Substitutions in a minibinder against trigger factor

A tyrosine projects from a helix of trigger factor from Candidatus Moranbacteria, offering a binder both an aromatic ring and a hydroxyl group. In the starting model, a 74-residue minibinder with three helices gathers side chains around it.

Target sequence: MTAQNTILKQTIIEELGLTDLPEEQKAKVLVDLLELVLKRLYIETMDKLTQEDQQELMKMLEEKTESDQVEKFLREKIIDYEEFVKNVVSDLKDELKEDIASFGNVDEAAKS

Starting binder sequence: SEWLRLARIIAEETVEVAEEVAAEAEEEEEEEEEDEEERLVRILIKIFIRLMQRLYARGVGEEFYAYLRSLRRQ

Folding the sequences together gives this model.
Amino acid sequence: MTAQNTILKQTIIEELGLTDLPEEQKAKVLVDLLELVLKRLYIETMDKLTQEDQQELMKMLEEKTESDQVEKFLREKIIDYEEFVKNVVSDLKDELKEDIASFGNVDEAAKS
Amino acid sequence: SEWLRLARIIAEETVEVAEEVAAEAEEEEEEEEEDEEERLVRILIKIFIRLMQRLYARGVGEEFYAYLRSLRRQ
Repeated sequence: MTAQNTILKQTIIEELGLTDLPEEQKAKVLVDLLELVLKRLYIETMDKLTQEDQQELMKMLEEKTESDQVEKFLREKIIDYEEFVKNVVSDLKDELKEDIASFGNVDEAAKS
Repeated sequence: SEWLRLARIIAEETVEVAEEVAAEAEEEEEEEEEDEEERLVRILIKIFIRLMQRLYARGVGEEFYAYLRSLRRQ
């Protein structure tokens, strides 16, 4: 994997205080963080949709509807969708900062 | 072990989609977009949607969602 995730690296890695990690570790951490964000976003998005809207979304995905149309659907059904996504990311970052601070205060020797 | 297979599929597709969307965003580059956070959000939305589409194309979309829901109810 290359450094094509520059925006993700600059925003997330720096806010978590991980800039001193080797580049290979940063890349692995970034992928793990992205997966967490996307999993959280999946659940939170479905929770915002009615059951009827969930079924329509699944139908669009099965019919291979174009990505632009799926995005338009989500933005129409979830008011202020971009703000909602910002909040999901912000909540996740706050949870991760707490975990990282815990590692800094607690010696890793105990995990052995 | 079926969860391990699902997790690997998700990881592989996530990386591929993230590279595609990031490369497209960098080629468009600075069309006078101001807010870096707004750009990040738009990129994440595109990645999320394409990932869902790929998971459904592989036949694991509903299985993945059911798995995530089971974790939340814990």

All structures and effects on binding here come from a structure prediction model, so they are plausible estimates rather than measurements. Each variant makes substitutions in the working design, the best binder so far.

The first variant changes Ala18 to Pro in helix 1, with Glu37 to Asp and Phe48 to Ser in helix 2. Predicted affinity decreases. Phe48 lies against the target's Leu41, Tyr42 and Thr45, whereas serine only grazes Leu38 and Leu41 there. Asp37 loses the contact with target Lys86, and the binder shifts. Losing the ring probably hurts, but proline can also distort a helix.

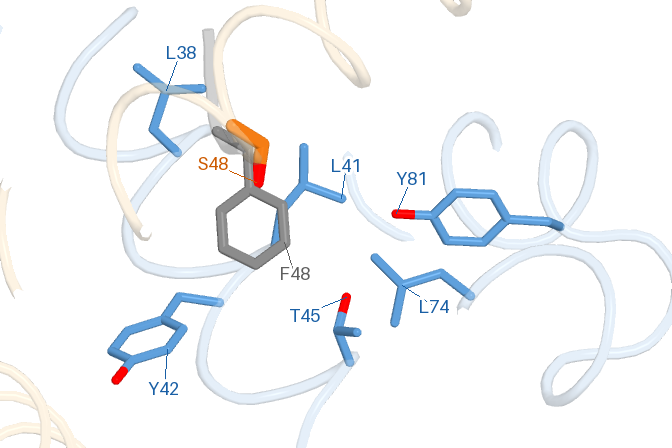
Phe48 to Ser, with the old side chain gray, the new one orange and target residues, including Leu41, Tyr42 and Thr45, blue. In every panel, a dashed line is a polar contact in that particular model; the description keeps to bonds found in a majority of the models.

With Ala11 to Asn in helix 1 and Tyr65 to Ala in helix 3, predicted affinity increases. Asn11 forms a hydrogen bond to target Glu35, which alanine hardly reaches. Ala65 gives up target Met46 and Met58 but still meets Tyr42. The new bond, reduced crowding or both may help, and both substitutions enter the working design.

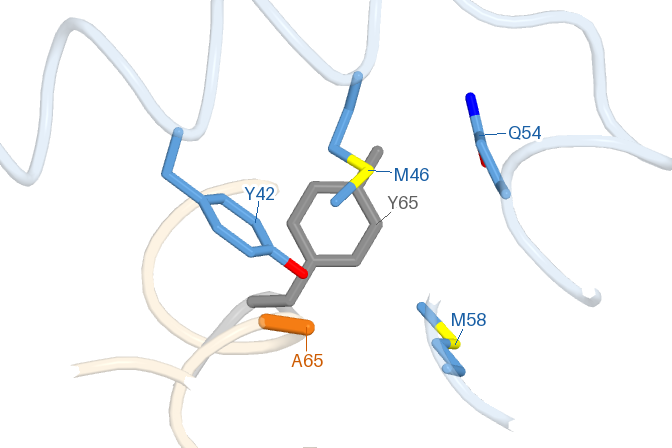
Tyr65 to Ala beside target Tyr42, Met46 and Met58.

Changing Ala22 to Ile in helix 1 and Leu40 to Glu in helix 2 leaves predicted affinity about the same. Ile22 rests more fully against target Gln4, while Glu40 loosens the contact with target Thr11. These small effects may cancel, and neither substitution is kept.

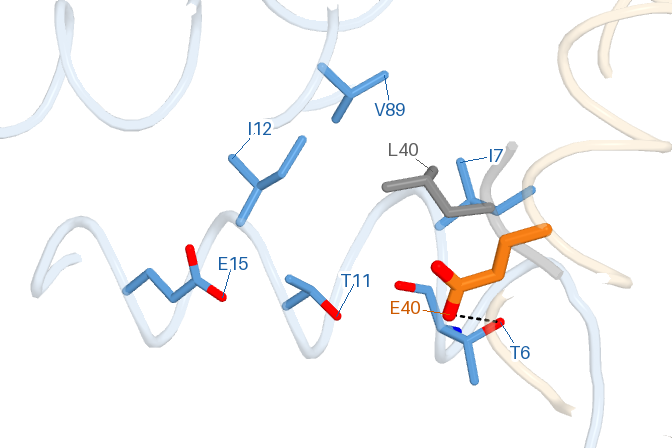
Leu40 to Glu near target Ile7 and Thr11.

The next variant combines Glu19 to Ala in helix 1 with Gln53 to Leu and Tyr56 to Gln in helix 2, and predicted affinity hardly moves. Leu53 trades hydrogen bonds to the target's Thr65 backbone and Ser67 for packing against Lys64 and Ser67, while retaining Leu61. Position 56 loses target Met58, and position 19 loses target Met1. The working design stands.

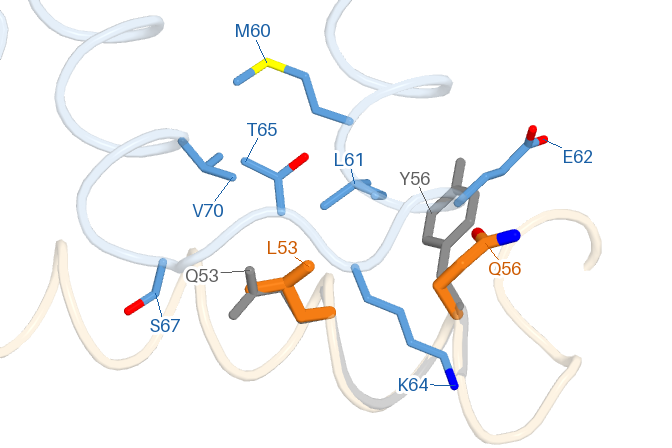
Gln53 to Leu and Tyr56 to Gln near target Leu61, Thr65 and Ser67.

Gln53 to Leu and Tyr56 to Gln on their own also leave predicted affinity essentially unchanged and are not kept. Their contacts change as before, so the comparison suggests that the binder's Glu19 contributes little.

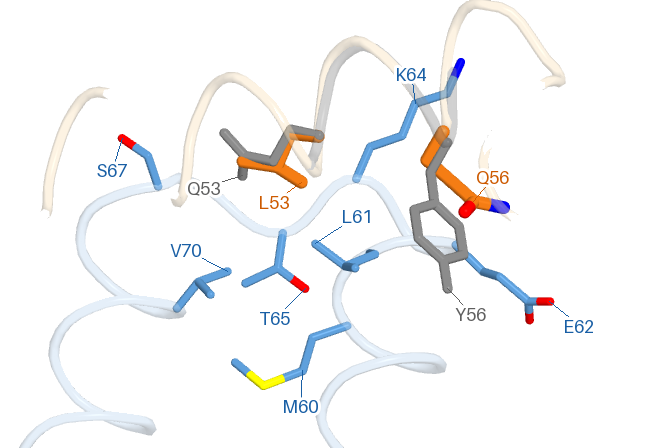
Gln53 to Leu and Tyr56 to Gln beside target Leu61, Glu62 and Lys64.

When Ile49 to Phe in helix 2 accompanies Ala65 to Phe, predicted affinity decreases sharply. Phe49 keeps the target's Val70, Glu71 and Leu74 but exchanges Ser67 for Tyr81, and Phe65 adds target Met58 and Leu61. Elsewhere, binder Leu51 loses target Leu38, and binder Met52 loses target Tyr42. The bulky rings may push neighbouring side chains away from the surface.

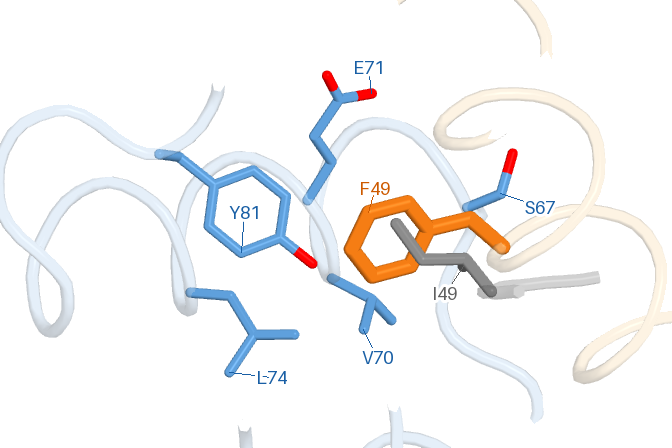
Ile49 to Phe among target Val70, Glu71, Leu74 and Tyr81.

Ile45 to Tyr in helix 2, with Phe64 to Met in helix 3, brings a large decrease in predicted affinity. Tyr45 gains a hydrogen bond to the backbone of target Glu71 but leaves Val85, and Met64 loses the contact with target Tyr42. The new bond apparently cannot repay the lost packing, though either substitution could be responsible.

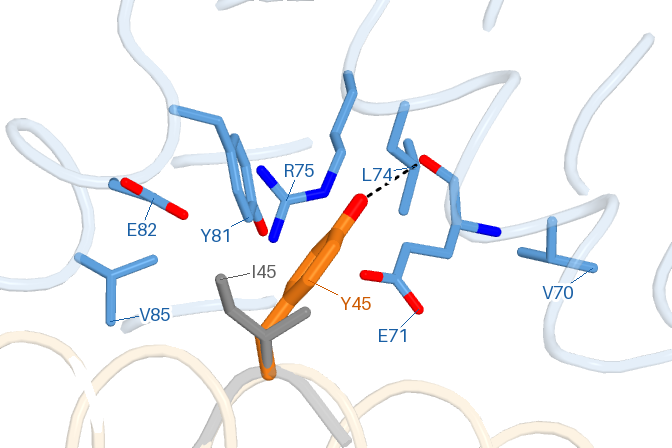
Ile45 to Tyr among target Glu71, Arg75, Tyr81 and Val85.

Glu26 to Asp in helix 1 and Glu36 to Lys in helix 2 make no appreciable difference to predicted affinity. Both positions only skim the start of the target chain, before and after, which may explain why even a charge reversal is tolerated. Neither is carried forward.

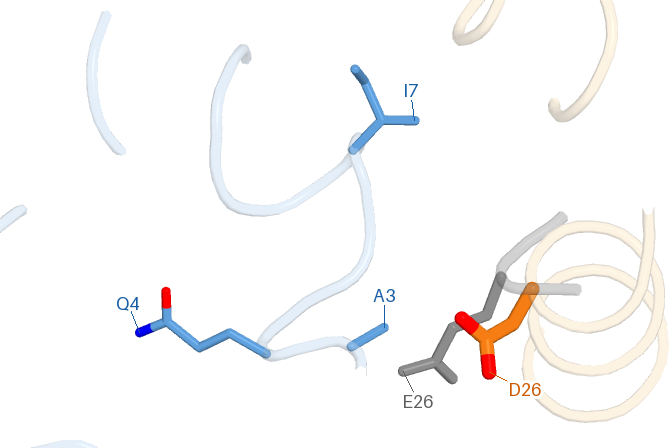
Glu26 to Asp near target Ala3 and Gln4.

After Ile45 to Glu and Tyr56 to Gly, predicted affinity decreases steeply. Glu45 forms a salt bridge with target Arg75, but it loses Val85 and sits near the target's negatively charged Glu71 and Glu82. Gly56 gives up most of the tyrosine's packing and may weaken the helix. Together with the earlier tyrosine at position 45, this suggests that a compact hydrophobic side chain suits that spot.

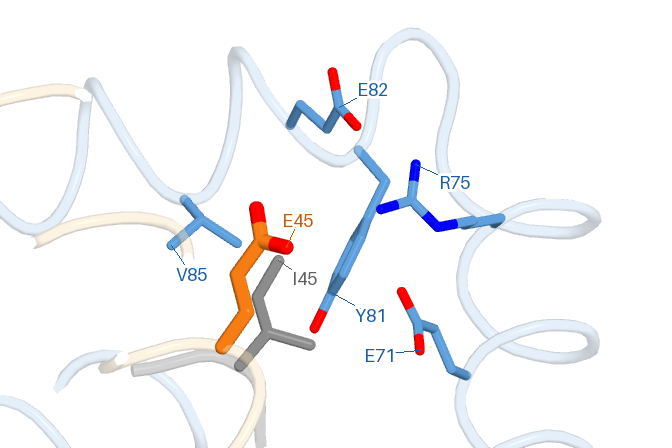
Ile45 to Glu beside target Glu71, Arg75 and Glu82.

Pairing Met52 to Ile in helix 2 with Ala65 to Val decreases predicted affinity. Both positions still meet target Tyr42, and position 52 retains target Leu61. Binder Gln53 loses its hydrogen bond to target Ser67, but the contacts do not clearly explain the decline.

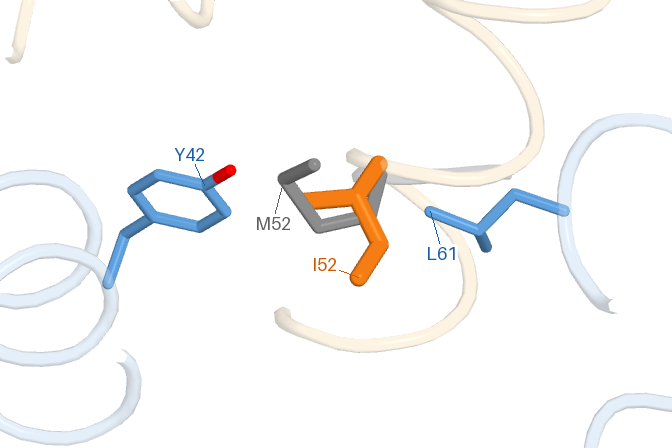
Met52 to Ile beside target Tyr42 and Leu61.

Ile49 to Phe returns, now with Ala65 to Glu, and predicted affinity decreases greatly. Glu65 hydrogen bonds to target Tyr42, yet Phe49 again reaches target Tyr81 in place of Ser67, and binder Leu51 again loses target Leu38. The shared phenylalanine is the likely cause, although it is not tested alone.

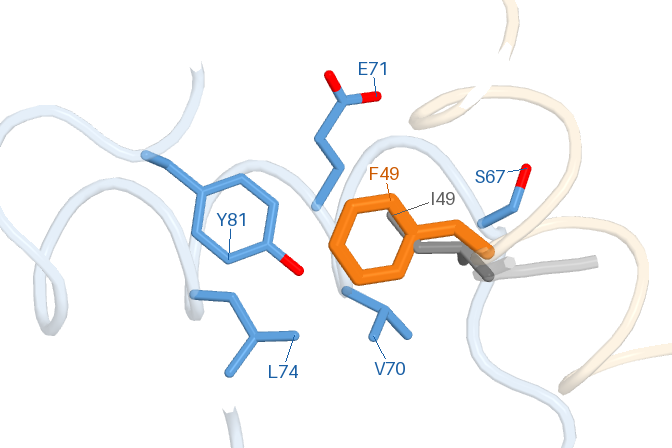
Ile49 to Phe near target Ser67, Leu74 and Tyr81.

A variant carrying Glu2 to Lys at the binder's amino end, with Leu40 to Asp and Leu51 to Phe in helix 2, increases predicted affinity. Asp40 contacts target Thr6 and Ile7 instead of Thr11. Phe51 stays against target Leu38, where its broad ring may cover more hydrophobic surface. Position 2 has no lasting contact in either form. The credit cannot be divided, and all three join the working design.

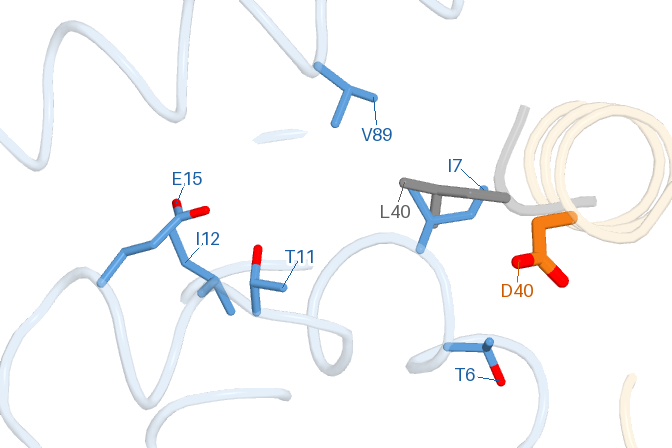
Leu40 to Asp near target Thr6, Ile7 and Thr11.

With Val15 to Ala in helix 1 and Gln53 to Leu, predicted affinity increases. Ala15 still meets target Val31, and binder Asn11 gains a backbone hydrogen bond with target Glu35. Leu53 again replaces hydrogen bonds with packing along the target's Leu61, Lys64 and Ser67. Since it was neutral alongside Gln56, the gain may come from the smaller Ala15 or from leucine's changed surroundings. Both are kept.

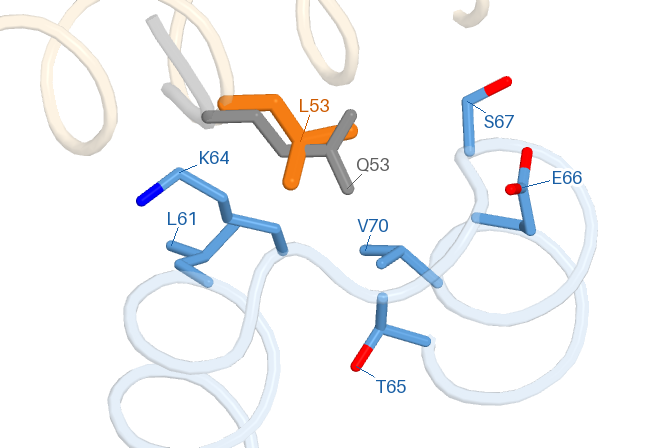
Gln53 to Leu beside target Leu61, Lys64 and Ser67.

Tyr56 to Ala, together with Arg72 to Lys in helix 3, leaves predicted affinity level. Ala56 keeps target Leu61 but loses Glu62, while Lys72 keeps target Ile43 but lacks the salt bridge to Asp47. Neither lost contact appears essential, and the working design stays as it is.

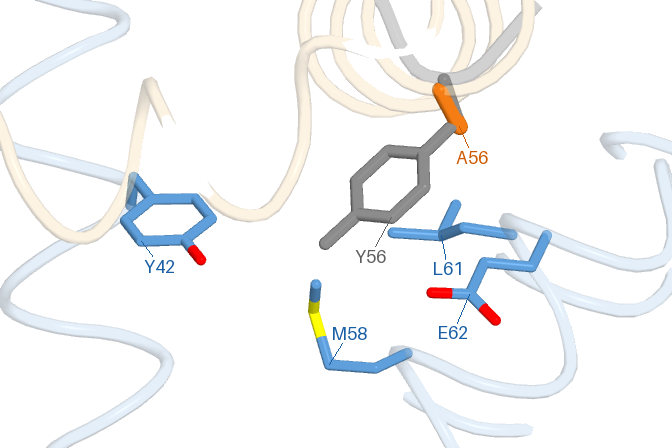
Tyr56 to Ala near target Leu61 and Glu62.

Combining Ala15 to Ile with Phe51 to Ile, Tyr56 to Arg and Ala57 to Tyr in helix 2 strongly decreases predicted affinity. Arg56 gains a salt bridge to target Glu62, Tyr57 reaches target Lys64, and Ile15 retains target Val31. However, Ile51 only brushes target Leu38, and binder Thr14 loses it too. Poorer coverage of that leucine plausibly outweighs the additions.

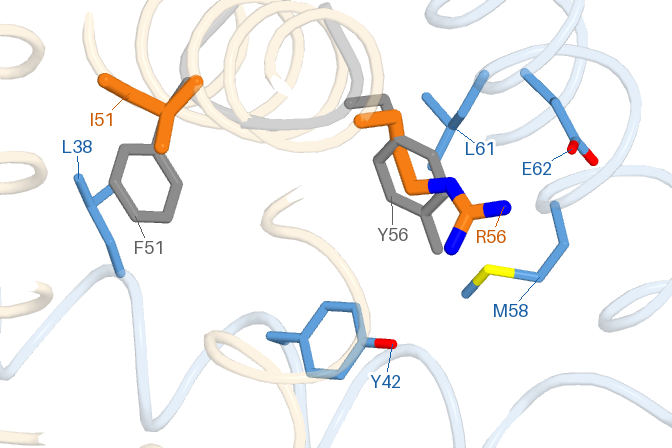
Tyr56 to Arg and Phe51 to Ile, with target Leu38, Leu61 and Glu62.

Ala7 to Glu and Ala22 to Glu in helix 1, Tyr56 to Ala, and Leu68 to Met in helix 3 together increase predicted affinity. Position 7, previously without a steady contact, forms a salt bridge with target Lys39 despite the nearby Glu35. Position 22 goes from grazing target Thr6 to hydrogen bonding with the backbone of Asn5 and Thr6. Ala56 retains target Leu61, and Met68 keeps the target's Lys39, Tyr42 and Ile43. The new polar contacts offer a plausible explanation, though none is isolated, and all four substitutions are kept.

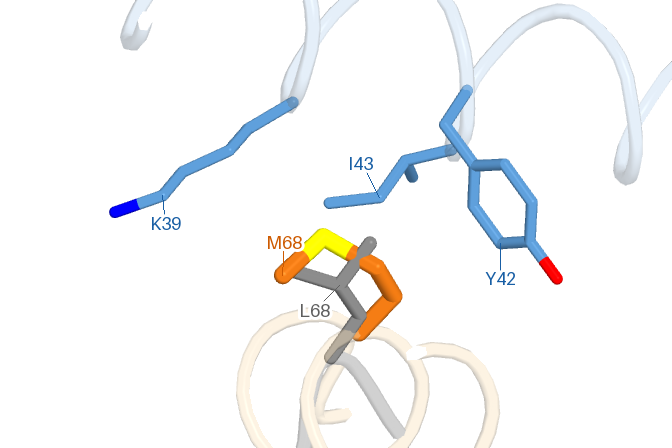
Leu68 to Met beside target Lys39, Tyr42 and Ile43.

This variant is the best overall, with a confidently modelled interface and much higher predicted affinity than the starting binder.

Final binder sequence: SKWLRLERIINEETAEVAEEVEAEAEEEEEEEEEDEEERDVRILIKIFIRFMLRLAARGVGEEFAAYMRSLRRQ

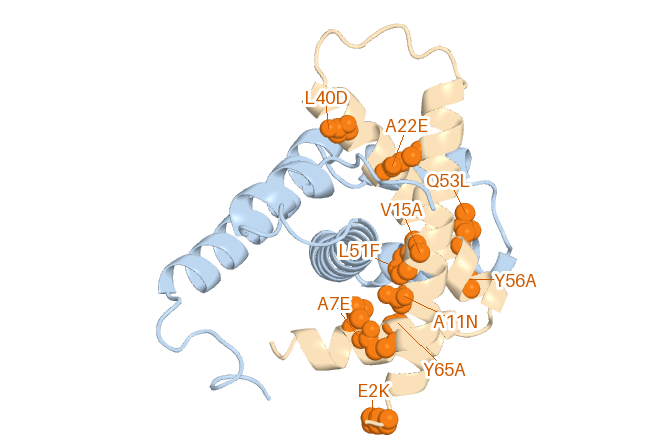
The final complex, with the target pale blue, the binder pale orange and side chains that differ from the start as orange spheres.

Against this target, the predictions favor a hydrophobic face on the binder's helix 2. Ile45 fits against target Tyr81 and Val85, and Ile49 against target Val70 and Leu74. Binder Phe48, Phe51 and Met52, joined by Phe64 and Met68 from helix 3, cover the target's Leu38 and Tyr42. Around this core, the favored binders have leucine at 53, alanine at 15, 56 and 65, and polar side chains at 7, 11, 22 and 40, although each arrives alongside other substitutions.

The predictions argue against aromatic rings at binder positions 45 and 49, a negative charge at 45, and removing the rings at 48, 51 or 64. A new hydrogen bond or salt bridge looks most useful when the central hydrophobic packing stays largely intact.